A tryptophan sits on a helix of mouse StAR-related lipid transfer protein 4 (Stard4), with a proline beside it and acidic side chains nearby. That patch was the site for our nanobody. Every structure and binding effect here came from computational prediction, and none from an experiment.

The target was this: ASISTKLQNTLIQYHSIKEDEWRVAKKVKDVTVWRKPSEEFNGYLYKAQGVMDDVVNNVIDHIRPGPWRLDWDRLMTSLDVLEHFEENCCVMRYTTAGQLLNIISPREFVDFSYTVGYEEGLLSCGVSVEWSETRPEFVRGYNHPCGWFCVPLKDSPSQSLLTGYIQTDLRGMIPQSAVDTAMASTLANFYSDLRKGLR

And the nanobody began as this: EVQLVESGGGLVQPGGSLRLSCAASGFTFSSYTYIGWVRRAPGKGEELVARINPSGGSTSYADSVKGRFTISADISKNTAYLQMNSLRVEDTAVYYCARKSATVSTGTKAFDYWGQGTLVTVSS

We number sequentially along each chain, without an antibody scheme. At the start, the binder's Y34, R51 and S60 surrounded that tryptophan, W68, while its R51 and K100 formed salt bridges with target D71. Binder S31 hydrogen-bonded to target E87, and binder Y32 lay among target P65, V81, H84 and C90. Each mutant carried edits to the binder and was compared with its parent, the best design up to then.

We begin in CDR2 with N53->T, and predicted affinity rose sharply. The asparagine had hydrogen-bonded to target D61, whereas threonine rested against target W68 and hydrogen-bonded to it. A short side chain with both a methyl and a hydroxyl plausibly suited a ring that is mostly nonpolar but carries an NH. This mutant became the parent.

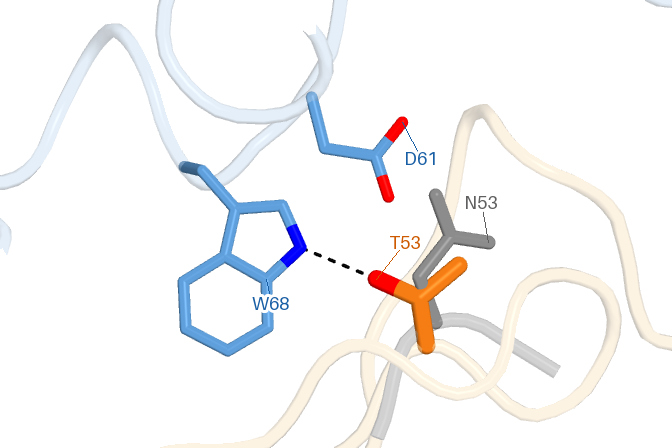
N53->T, with the old side chain in gray, the new one in orange, and target D61 and W68 in blue. Each close-up shows one of several predicted models, with close polar atoms joined by dashes; only those that persist from model to model count as bonds in the text.

With T33->V + T53->S + T108->V, predicted affinity held about level, and the parent stayed. Serine kept the contact with target W68 but lost the hydrogen bond, which suggests that bond was dispensable. Binder position 33 still only grazed target P67, and position 108 gave up its faint contact with target L70.

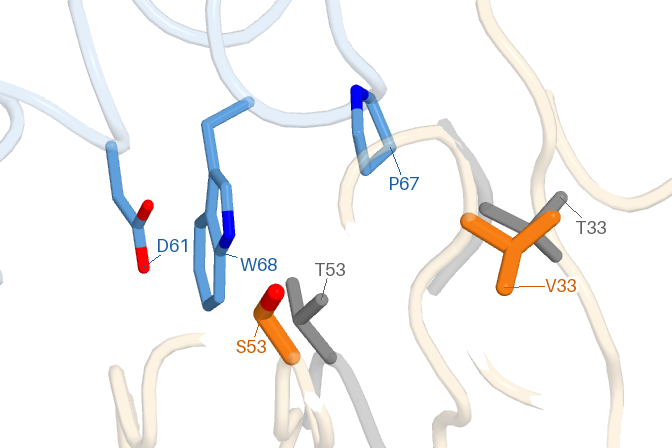
T53->S and T33->V beside target D61, P67 and W68.

S30->T + G56->N had a negative predicted effect and was dropped. The new asparagine hydrogen-bonded to target D61 and, through its backbone, to target N57, while position 30 remained at the fringe of target E87. However, binder Y32 lost packing against target P65 and E87, as did binder Y34 against target D71. Perhaps the added polar bonds could not repay that loss.

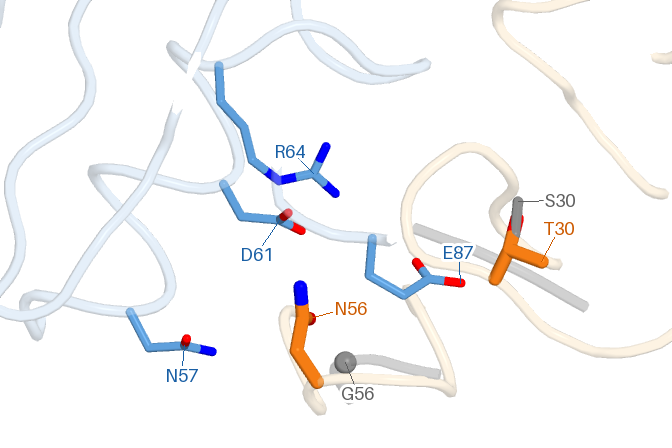
G56->N and S30->T with target N57, D61, R64 and E87.

Next came T33->W + T108->V, which left predicted affinity essentially unchanged. Even a tryptophan at 33 merely brushed target P67, so its bulk found little to cover, and valine at 108 had no lasting contact. Neither edit was kept.

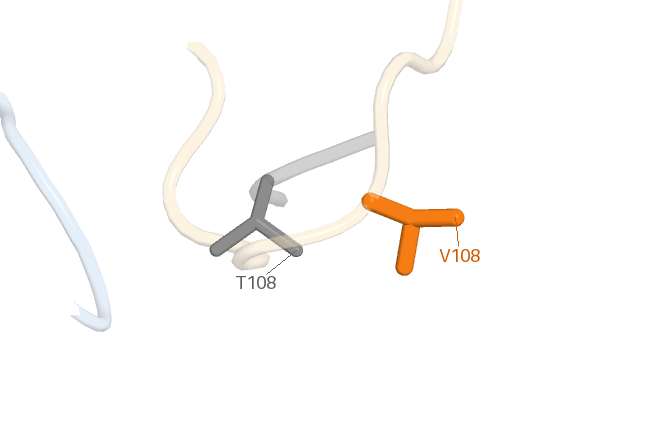
T108->V, with the parent overlaid on the new pose and no target residue near enough to draw.

For T33->I + T53->N, the predicted effect was positive, giving a new parent. The restored asparagine lay against target W68 without threonine's hydrogen bond, and binder K100 gained a bond to the backbone of target P67. Notice that this mutant differed from the starting nanobody only by I33, so isoleucine earned the credit for the gain over the start. Yet it hardly reached P67, and its own contacts don't explain the result. It may have helped shape CDR1 between Y32 and Y34.

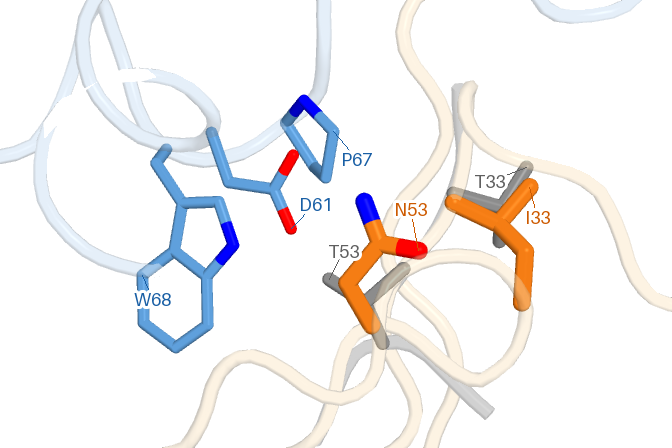
T53->N and T33->I near target D61, P67 and W68.

Then came N53->S + A102->Y + T108->I, and predicted affinity fell, leaving the parent in place. In CDR3, A102 had touched target G66 and shared a backbone hydrogen bond with target V81. Tyrosine spread across G66, L79, D80 and V81 but lost that bond, so the large ring may have displaced the loop. Serine stayed against target W68, and I108 found no stable partner.

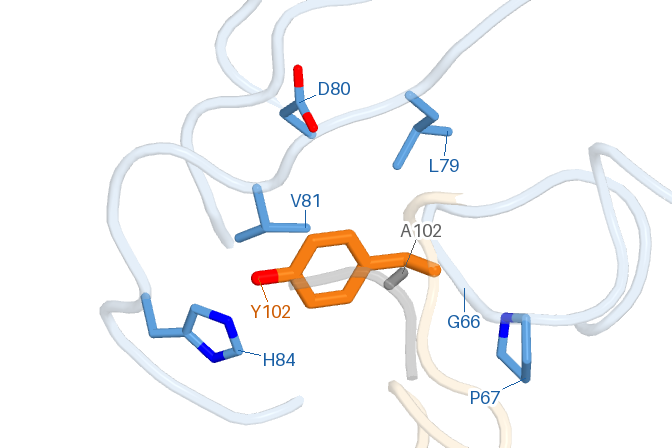
A102->Y among target G66, P67, L79, D80, V81 and H84.

S31->T + I33->T had a strongly negative predicted effect and was discarded. Position 31 lost its hydrogen bond to the backbone of target E87, and neighbouring Y32 lost its bonds to the backbone of target E86 and C89. Position 33 skimmed target P67 as before. Undoing the helpful isoleucine could account for much of the fall, so we cannot assign it to T31.

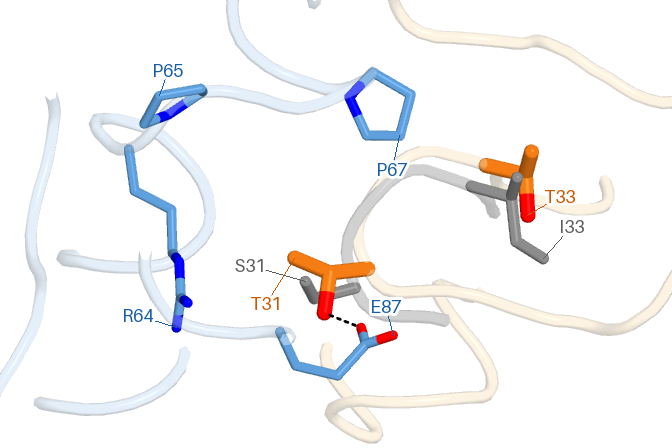
S31->T and I33->T with target R64, P65, P67 and E87.

After N53->S + A102->L + T108->V, predicted affinity was about the same, and the parent was retained. Leucine touched target G66, L79 and V81, and the backbone bond to V81 passed from binder position 102 to V104. V108 settled against target L70, with serine at 53 against target W68. The loop apparently traded one workable arrangement for another.

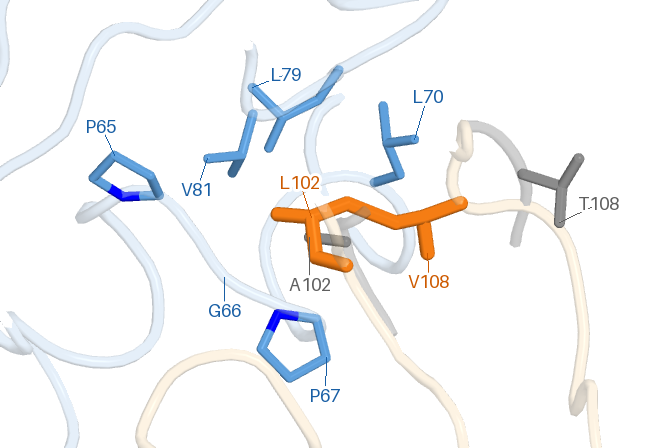
A102->L and T108->V amid target P65, G66, P67, L70, L79 and V81.

The combination N53->S + S105->P + T108->I was neutral in its predicted effect and was not carried forward. Proline came just within reach of target D80, where S105 had made no regular contact, and I108 only grazed target L70. Position 53 again lay against target W68, so the new side chains added little surface.

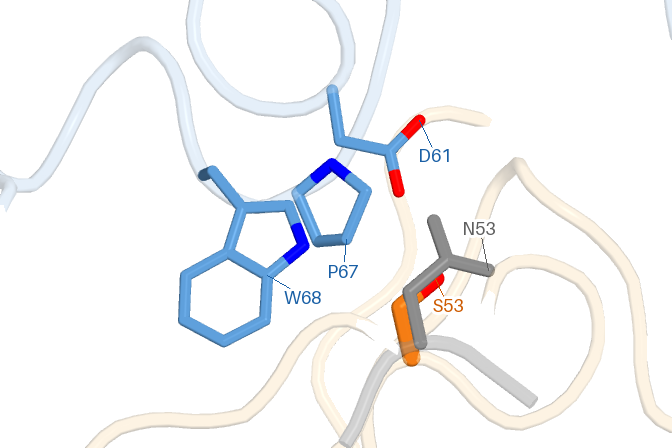
N53->S next to target D61, P67 and W68.

Now take N53->S alone: predicted affinity rose, and this became the parent. Serine contacted target W68 as asparagine had. Around it, binder S58 switched a hydrogen bond from W68 to target N58, and farther off, binder T103 met target V81. The shorter side chain may have let the loops settle differently. This also implied that the CDR3 edits accompanying serine on the same parent had offset its benefit.

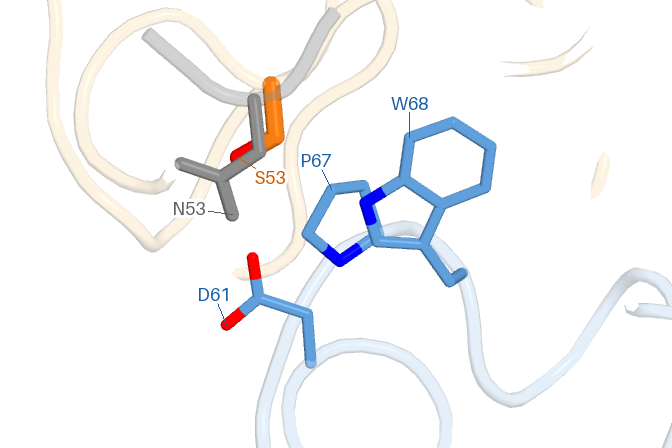
The single edit N53->S, with target D61, P67 and W68.

I33->V + A110->P lowered predicted affinity and was set aside. Position 33 stayed marginal to target P67, and position 110 made no consistent contact before or after, but adjacent K109 lost its hold on target L70. Proline might have constrained CDR3, or valine might have supported CDR1 less well; this mutant could not separate the two.

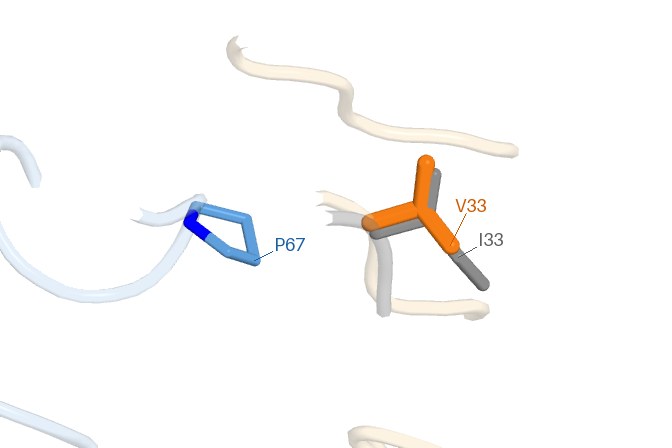
I33->V beside target P67.

With I33->V + T108->I, the predicted effect was negative, so the parent stood. Valine again skimmed target P67, and position 108 slipped away from target L70. Binder S105 gained contacts with target S78 and L79, while A102 lost its backbone bond, and T103 its packing, with target V81. Valine at 33 was common to this decline and the previous one, which cast suspicion on it without isolating it.

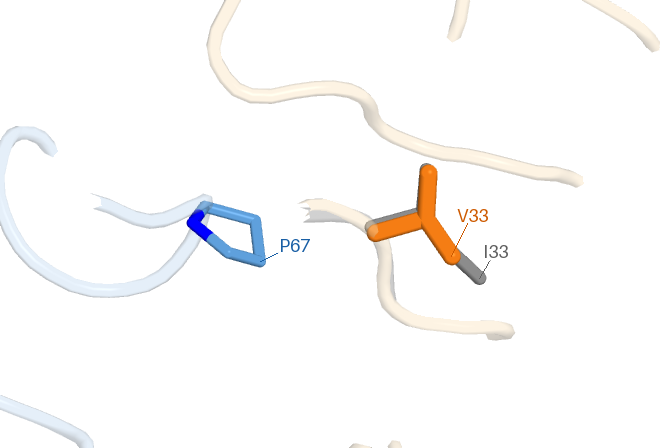
I33->V in this mutant, with target P67 drawn.

For S53->N + A102->L + V104->T + T108->I, predicted affinity rose, and all four edits passed into a new parent. Leucine gave up alanine's backbone bond to target V81 and lay across target G66, P67 and L70, a largely nonpolar surface that should suit it. Where V104 had brushed target D80, threonine rested on target T77. N53 stayed against target W68, and I108 had no persistent contact. Leucine had sat differently in an earlier, neutral mutant, so the credit belonged to the combination.

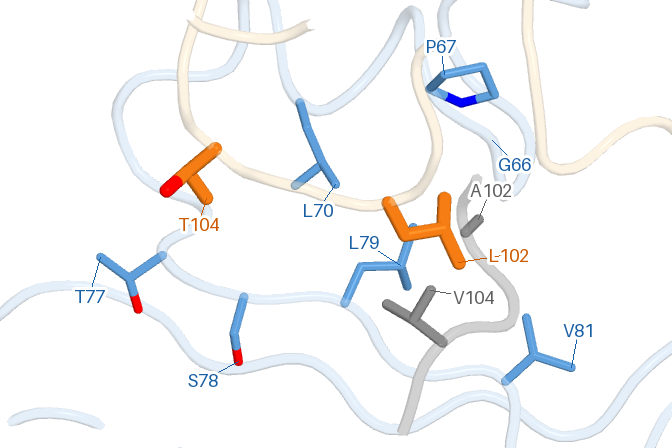
A102->L and V104->T with target G66, P67, L70, T77, S78, L79 and V81.

N53->S + L102->M + T104->V made predicted affinity fall steeply, and the parent was kept. Methionine held on to target G66 but left P67 and L70 for L79 and V81. Valine touched target T77 and S78, and serine remained against target W68. Hydrogen bonds from binder Y32, S55 and G56 to target H84, E87 and N57, respectively, disappeared. Since serine had helped on its own, the CDR3 edits were the likelier cause, though that remained an inference.

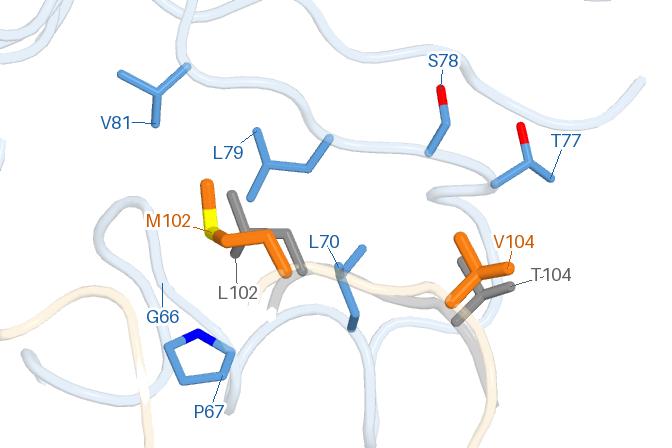
L102->M and T104->V against target G66, P67, L70, T77, S78, L79 and V81.

The best design overall therefore carried T33->I + A102->L + V104->T + T108->I. Its interface was confidently modelled, and its predicted affinity stood far above that of the start.

Here is its sequence: EVQLVESGGGLVQPGGSLRLSCAASGFTFSSYIYIGWVRRAPGKGEELVARINPSGGSTSYADSVKGRFTISADISKNTAYLQMNSLRVEDTAVYYCARKSLTTSTGIKAFDYWGQGTLVTVSS

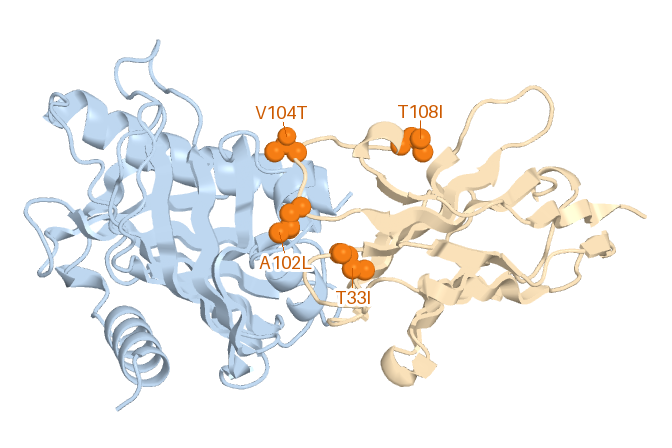
The whole final complex, with the target in pale blue, the binder in pale orange, and side chains that differ from the start as orange spheres.

So what did this target want from a binder? The favored designs all kept Y34, R51 and S60 around target W68, the positive charges of R51 and K100 at target D71, and the aromatic Y32 against target V81 and H84. Those positions were never varied, so their support came from contacts alone. In the best design, small hydroxyl groups served the other acids, with binder S31 and S55 at target E87 and binder S58 at target D61.

Among the edited positions, the predictions favored isoleucine at 33, despite its scant contact, and a compact polar residue at 53 against target W68, the best choice depending on the rest of the binder. They favored leucine at 102 over target G66, P67 and L70, together with threonine at 104 on target T77, while 108 showed no clear preference. They disfavored mutants with tyrosine or methionine at 102, threonine at 30 or 31, asparagine at 56, proline at 110, or a smaller residue in place of I33, although each of those edits was tried only alongside others.